The target is the Antitoxin SocA-like Panacea domain-containing protein from Rhodobacterales.

Target sequence: MSAQTIADDVLKLAKRRRLALTPMQLMKLVYIAYGWHLAMQGSKLFNERIEAWKYGPVIPDLYQATKHFGGSAIPAHLIANAPTSHPELEAFLDSIVENYGKYSGVALSNLTHRAGTPWHRVYRPNVLNIEIPDEFIREHYQQGLDARRATAAAN

Starting minibinder sequence: MSEDEKKKRLLKFLQKKLDYNYNFLMAELDLSEEEKKEVEKLYKEKSAELSKFRDSSYEKVKEYSKDVMEAFEEFVRGEGRI

The two are predicted to dock like this:
Amino acid sequence: MSAQTIADDVLKLAKRRRLALTPMQLMKLVYIAYGWHLAMQGSKLFNERIEAWKYGPVIPDLYQATKHFGGSAIPAHLIANAPTSHPELEAFLDSIVENYGKYSGVALSNLTHRAGTPWHRVYRPNVLNIEIPDEFIREHYQQGLDARRATAAAN
Amino acid sequence: MSEDEKKKRLLKFLQKKLDYNYNFLMAELDLSEEEKKEVEKLYKEKSAELSKFRDSSYEKVKEYSKDVMEAFEEFVRGEGRI
């Protein structure tokens, strides 16, 4: 699956929930989905690079596909070809949209580049094309799952 | 695809939906302990209800699917959770 195919699925699911997404919202939702999928399933949702930019994580290939919308909502799809629907992936992405899709691009940006995030560990001002390692992303989202496990064991 | 196969696919989708919503809500650090207990109770109740539909018709499962899709709505509608 490409990052743009995942983004198209997110846009479709957001439309079903009457959510119009800006490029920044879409970018952050796709990144958050990647992180959770990596922690929960142990595999990459897509193979495109994820980089640390000034305002948080960015998938450059997706940025290029969406930048011309500026701050405006993206139409219902980016790709003319219909993506292949898989029930398990659809349930996952729908839950991402349900849990994160109502937050502004600014709120999602803050969530993904504040202290303790994979972005924060690698970002350096005025350095271009810094890749965020998958290991840092997996570690971060795995900590959320491990905290849940520890809480269940204490109860 | 047969109706039995469509039903099995829909039941699997609905259970995965419950599982993902439960995991995302329980990983959120701003839920109170009381809210976490409510989420866990709701997850267990909906999972148990869903398992009872294995012997039901595809039409009955479709009618029930709205309840599953809306199960955690009150917890995800809050602003400032992240």

All structures and binding effects described here were predicted by computation, and none is an experimental measurement.

The first variant combined N23F and M69E. In the starting design, which served as the template, the binder's N23 lay against the target's M40 and R148, while M69 only grazed the target's R17, D94 and E98. The pair was a poorer predicted binder, with no reliable placement on the target. The phenylalanine may have crowded its neighbors, or the glutamate may have been repelled by the two acidic residues, but their effects could not be separated.

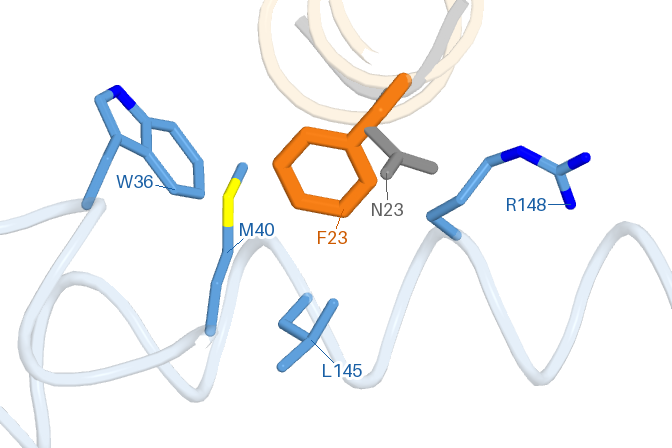
N23F beside the target's W36, M40, L145 and R148, with the old side chain gray, the new one orange and target residues blue. These views use one predicted model apiece and draw its polar contacts as dashes; the text follows the consensus of the predictions, so the two can differ.

R81G removed a side chain from the binder's C-terminal loop that had just brushed the target's Y103. It was predicted to diminish binding, and the position of the binder became uncertain. So light a contact hardly explains the loss, though glycine may have made the loop more flexible and costlier to hold in place.

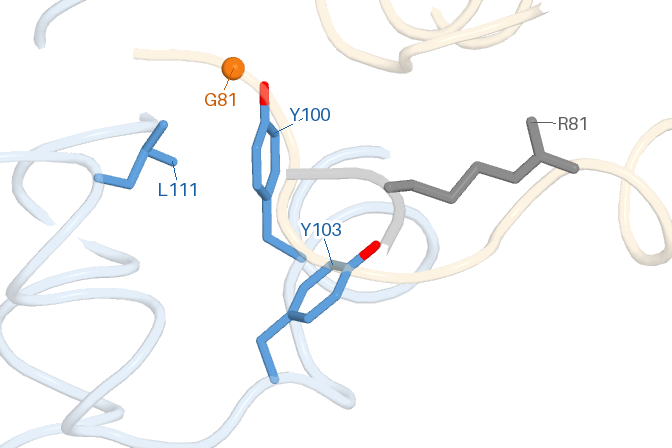
R81G laid onto the template's pose, with the target's Y100, Y103 and L111.

N21D exchanged an amide for a carboxylate in the binder's first helix, where N21 hydrogen-bonded to the target's S95, E98 and N99. The substitution was predicted to destabilize the complex severely, and no trustworthy bound structure emerged. Asparagine both donates and accepts hydrogen bonds, whereas charged aspartate only accepts them. Losing the donor while placing a negative charge beside the target's E98 probably explains the result.

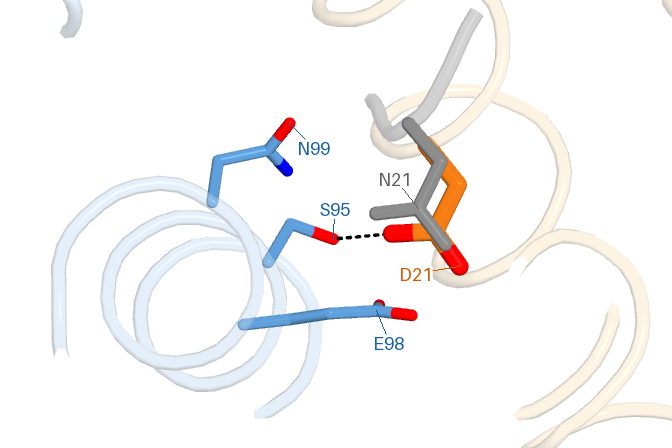
N21D with the target's S95, E98 and N99.

Y22F took the hydroxyl off a first-helix tyrosine that made marginal contact with the target's R148. Predicted binding was essentially unchanged, and the template was kept. The phenylalanine rested on R148, and a few contacts formed elsewhere, including the binder's E28 against the target's W36 and Y100. The hydroxyl appeared dispensable, and the added contacts brought no evident benefit.

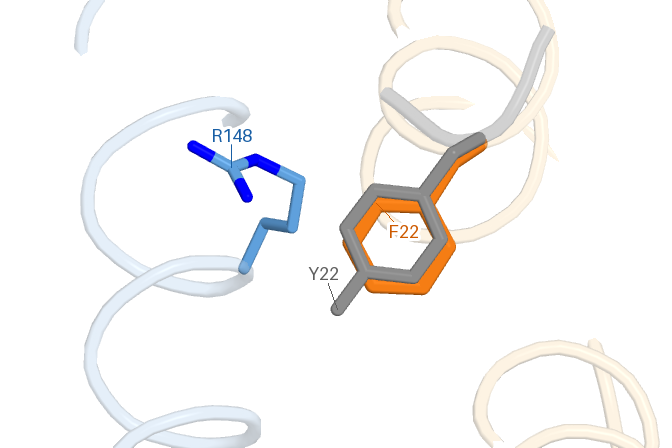
Y22F next to the target's R148.

I82V shortened the binder's terminal residue, which nestled against the target's Y103 and L111. This variant was about as good a predicted binder as the template and was not adopted. Valine made no persistent contact with the target, suggesting that the isoleucine's packing had contributed little, as is plausible at a mobile chain end.

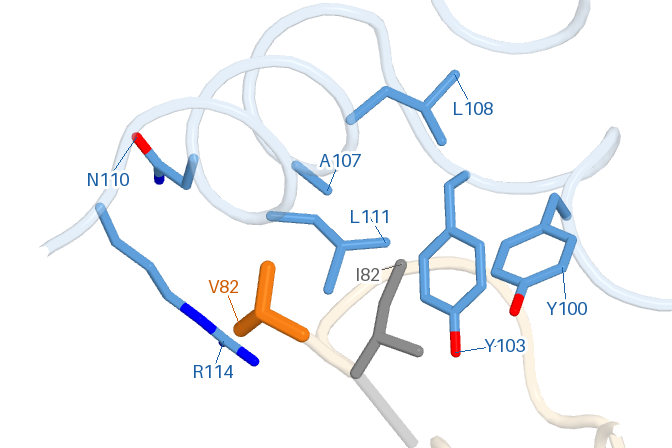
I82V with nearby target residues, including Y100, Y103 and L111.

R9Y placed an aromatic ring early in the binder's first helix, where arginine had only skimmed the target's P87. It was predicted to boost binding greatly and became the template. The tyrosine lay against the target's H86 and P87 and hydrogen-bonded to E90 and the backbone of S85. The binder's K12 also settled against the target's P87, and its E28 against W36 and Y100. Aromatic rings stack well on proline and histidine, so tyrosine probably offered this patch both a flat surface and a well-placed polar tip.

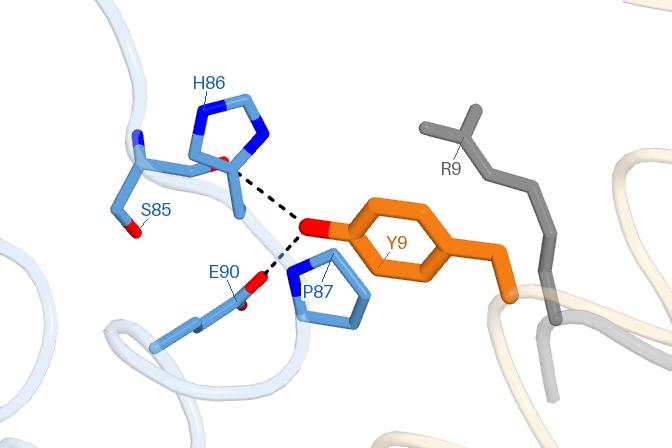
R9Y with the target's S85, H86, P87 and E90.

Y9V replaced that tyrosine, with its ring contacts and hydrogen bonds, by a small branched side chain. The variant was a much poorer predicted binder. Valine retained only the contact with the target's P87, and the binder's K12 lost its own contact there. Hydrophobicity alone was apparently insufficient without the reach to span the target's H86 and E90.

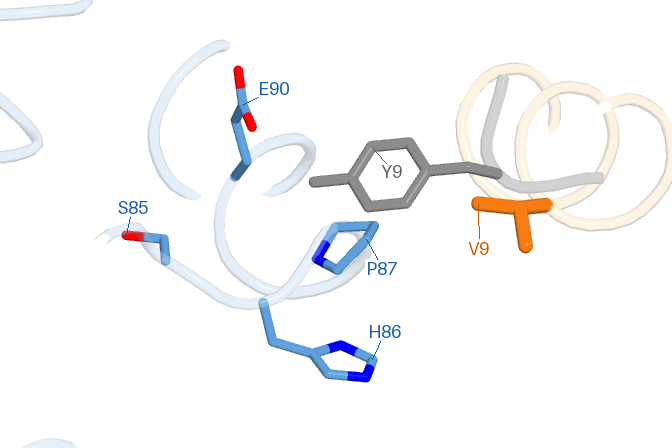
Y9V with the target's S85, H86, P87 and E90.

Y9T put a different hydroxyl-bearing residue in place of the tyrosine that engaged the target's S85, H86, P87 and E90. Predicted binding diminished sharply. Threonine had no lasting target contact, and the binder's K12 and K17 lost their packing against the target's P87 and D94, respectively. A hydroxyl so close to the backbone presumably could not reach the tyrosine's partners.

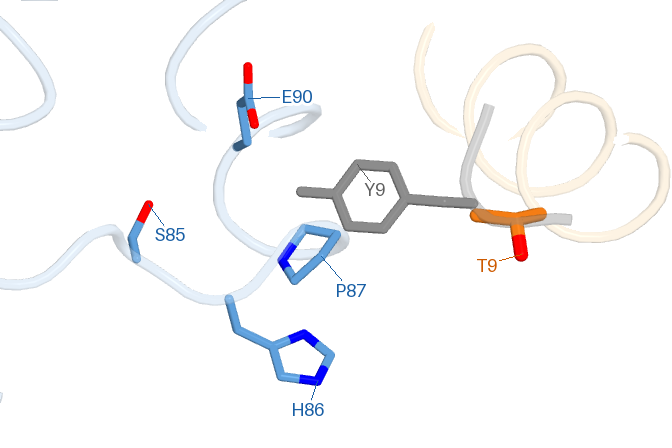
Y9T with the target's S85, H86, P87 and E90.

G78W introduced a bulky side chain into the binder's C-terminal loop, where the glycine's backbone hydrogen-bonded to the target's Y103. It was predicted to destabilize the complex greatly, leaving no dependable binding arrangement. Glycine can adopt backbone angles that are unfavorable for other residues, so tryptophan may have disrupted the shape of the loop.

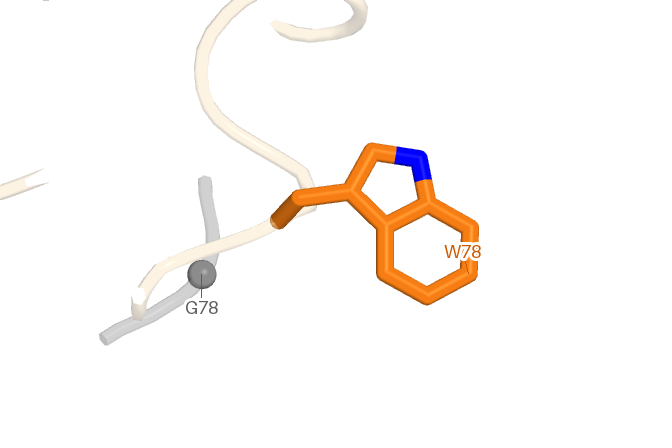
G78W laid onto the template's pose, with no target residue close enough to be drawn.

E28A trimmed a glutamate at the end of the binder's first helix that lay against the target's W36 and Y100 and hydrogen-bonded to Y100. The resulting design was a better predicted binder and took over as the template. Alanine kept only the W36 contact. Holding a carboxylate against aromatic rings can cost more in lost hydration than a hydrogen bond repays, which may explain why fewer contacts served better. Alanine also favors helices.

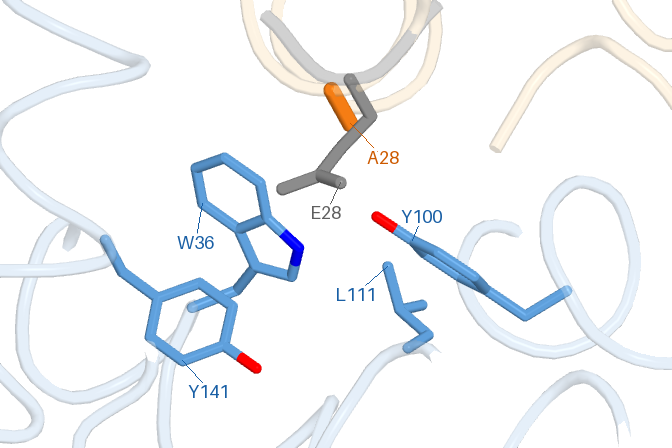
E28A with the target's W36, Y100, L111 and Y141.

A28V and E79P were made together. The binder's A28 touched the target's W36, while E79, in the C-terminal loop, had no regular partner on the target. The combination was predicted to diminish binding. Neither new residue held a target contact, so position 28 lost its packing on W36. Branched valine suits helices less well than alanine, and proline restricts a loop's backbone, so either could have been responsible.

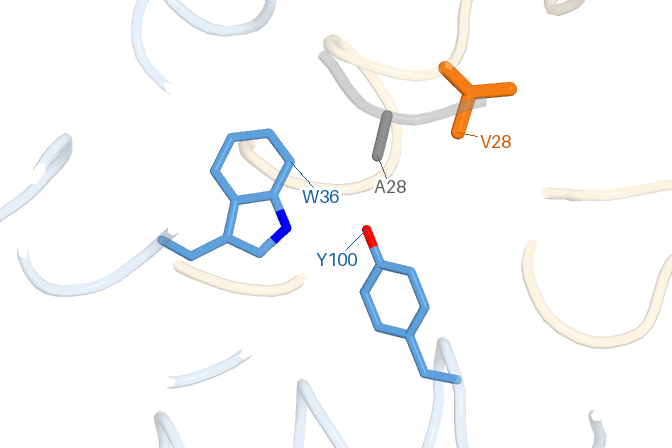
A28V with the target's W36 and Y100.

Y9F removed just the hydroxyl from the binder's Y9, which in this template lay against the target's S85, H86 and P87 and hydrogen-bonded to E90. The variant was a far poorer predicted binder. Phenylalanine still covered H86 and P87, but the S85 contact and the E90 bond disappeared. Together with the valine and threonine results, this suggested that the site needed a hydroxyl held out at the end of a ring.

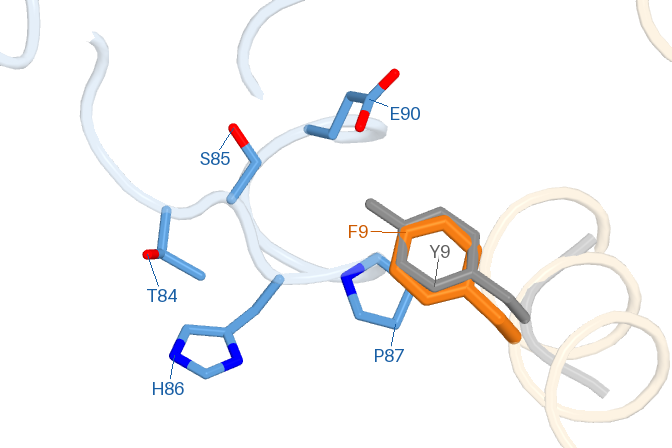
Y9F with the target's T84, S85, H86, P87 and E90.

F13L changed the residue one helical turn along, where the binder's phenylalanine rested on the target's E90 and A91. A large destabilization of the complex was predicted. Leucine touched the target's P87 and E88 instead. The binder's Y9 lost its H86 contact and its E90 hydrogen bond, and K12 came away from P87. The F13 ring therefore seemed to support the placement of its neighbors as well as making contacts of its own.

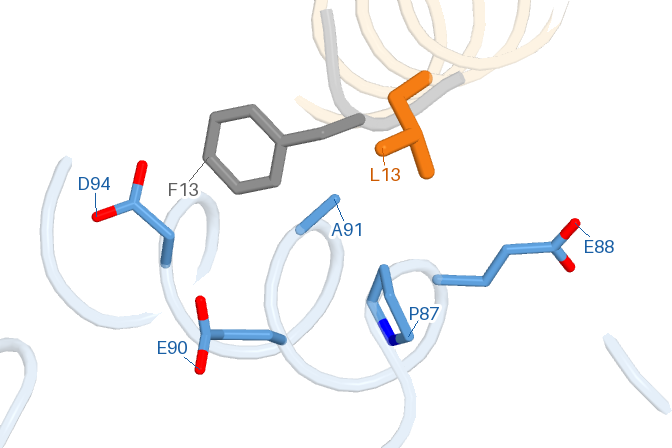
F13L with the target's P87, E88, E90, A91 and D94.

E79K reversed the charge of a binder loop residue that had no sustained contact with the target. It made little difference to predicted binding and was not carried forward. The lysine formed a backbone hydrogen bond to the target's Y103, while the binder's V76 lost its backbone bond to the target's K102 and its I82 left L111. The tail appeared to exchange contacts without gaining from the new charge.

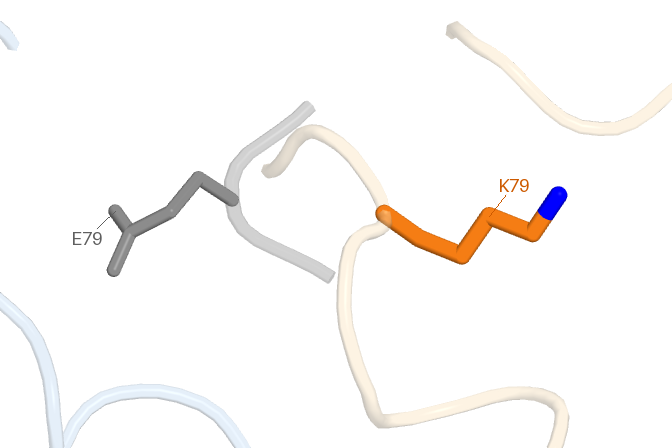
E79K with the old binder laid onto the new pose and no target residue close enough to be drawn.

L29Y altered the loop just after the binder's first helix, where leucine did not consistently touch the target. The substitution was predicted to stabilize the complex, and this variant became the template. Tyrosine made no consistent contact either, but the binder's tail rearranged. Its I82 moved from the target's Y103 and L111 to W36 and a backbone bond with Y100, its E79 gained a backbone bond to Y103, and its V76 lost the one to K102. The benefit may have been indirect, as these contacts did not clearly explain it.

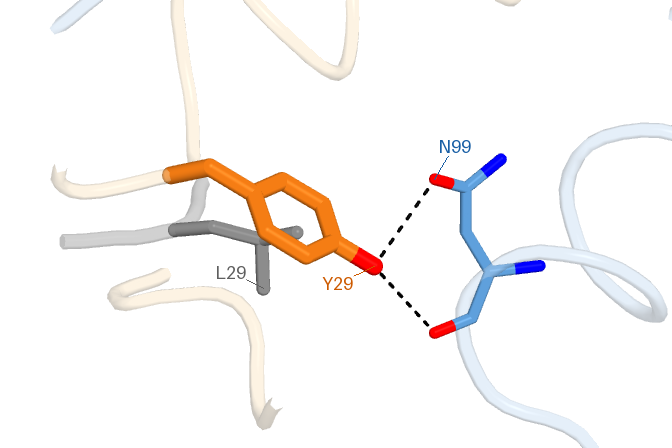
L29Y near the target's N99.

F24D put a charge into the binder's first helix where phenylalanine was surrounded by the target's W36, M40, F92, S95, I96 and N99. It was predicted to diminish binding drastically, and the binder could not be placed with confidence. Burying a carboxylate in this largely hydrophobic pocket would strip it of water with no positive charge to compensate, which was the likely cause.

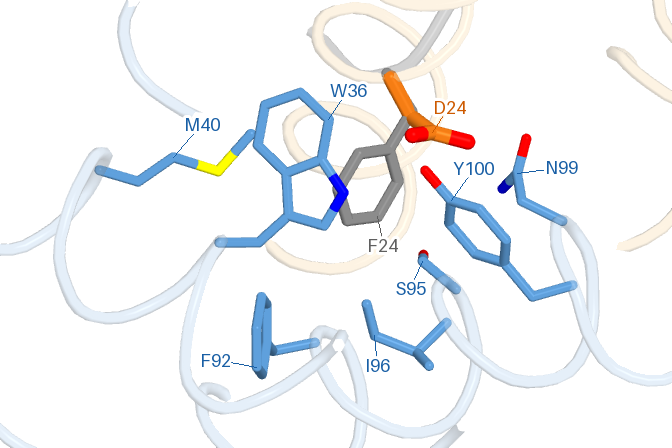
F24D laid onto the template's pose, with the target's W36, M40, F92, S95, I96, N99 and Y100.

A28M and G80L enlarged two binder residues, neither of which maintained a target contact in this template. Predicted binding stayed about level, so the template remained. Methionine reached the target's W36, N99 and Y100, and leucine lay against Y100 and Y103. However, the binder's N21 lost its hydrogen bonds to the target's S95, E98 and N99. The added packing may have been offset by that loss, which could not be assigned to either substitution alone.

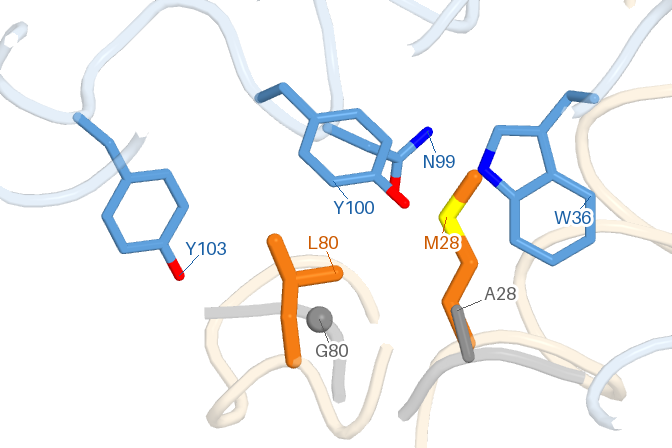
A28M and G80L with the target's W36, N99, Y100 and Y103.

E73S changed a residue in the binder's third helix that was not engaged with the target. The predicted stability of the complex was much the same, and the substitution was set aside. Serine also stayed clear of the target. Contacts shifted elsewhere, with the binder's Y20 gaining a hydrogen bond to the target's Q41 and its N21 losing one to N99, but position 73 itself seemed to matter little.

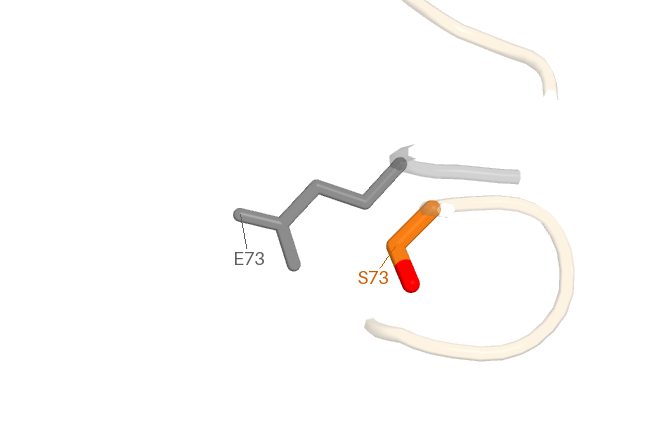
E73S, with no target residue close enough to be drawn.

F24I was paired with V76I. The binder's F24 occupied the pocket formed by the target's W36, M40, F92, S95, I96 and N99, and its V76, in the third helix, leaned on the target's E98 and N99. The double substitution was predicted to boost binding and was carried forward. I24 touched only S95 and N99, while I76 kept the valine's contacts and added a backbone hydrogen bond to the target's K102. The binder's A27, Y29 and I82 gained packing on the target's L145, N99 and Y100, respectively, although a few other contacts lapsed. A smaller nonpolar residue at 24 may have let the surrounding parts settle closer, but neither substitution was tested alone.

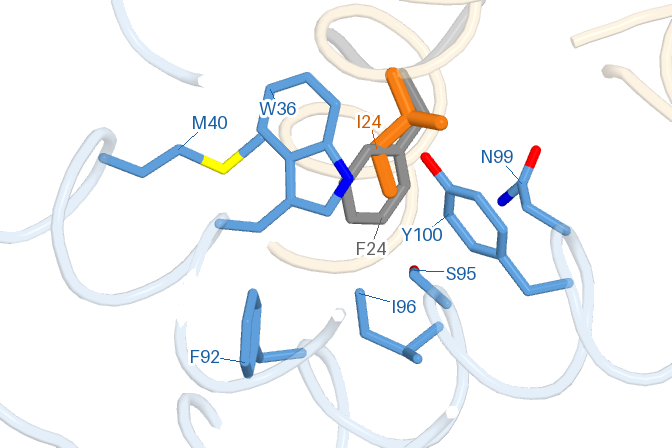
F24I with the target's W36, M40, F92, S95, I96, N99 and Y100.

That variant was the best design overall. It carried R9Y, F24I, E28A, L29Y and V76I and was a far better predicted binder than the starting design, with a confidently modelled interface in which the binder's Y29 now hydrogen-bonded to the target's N99 and K102.

Final sequence: MSEDEKKKYLLKFLQKKLDYNYNILMAAYDLSEEEKKEVEKLYKEKSAELSKFRDSSYEKVKEYSKDVMEAFEEFIRGEGRI

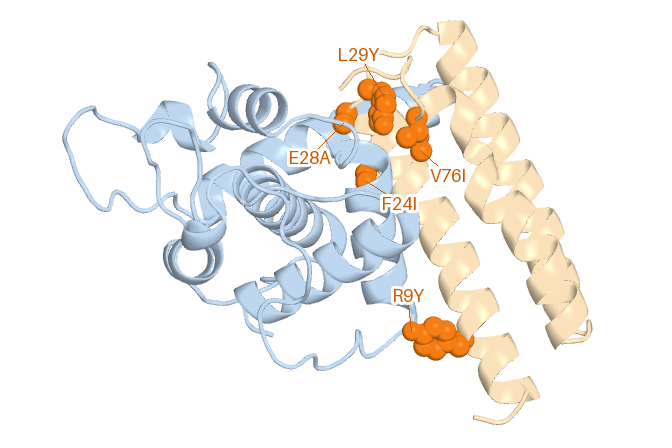
The final complex, with the target pale blue, the binder pale orange and the side chains that differ from the start shown as orange spheres.

For this target, the predictions favor a binder whose first helix carries most of the interface. They call for tyrosine at binder position 9, with its ring on the target's H86 and P87 and its hydroxyl toward E90, supported by phenylalanine at 13. They favor a neutral hydrogen-bonding amide at 21, facing the target's S95, E98 and N99, a nonpolar residue at 24, and alanine at 28 beside the target's W36. Tyrosine at 29 was also favored, as was isoleucine at both 24 and 76 when introduced together. The binder's K17, salt-bridged to the target's D94 and E98, and its Y20, on the target's M40, A91 and F92, held those contacts in the starting and final models but were never varied.

The predictions argue against negative charge at binder positions 21, 24 and 28, against shortening Y9 or removing its hydroxyl, and against leucine at 13. In the tail they favor keeping G78 and R81, whereas the single changes at 22, 73, 79 and 82 had little predicted effect.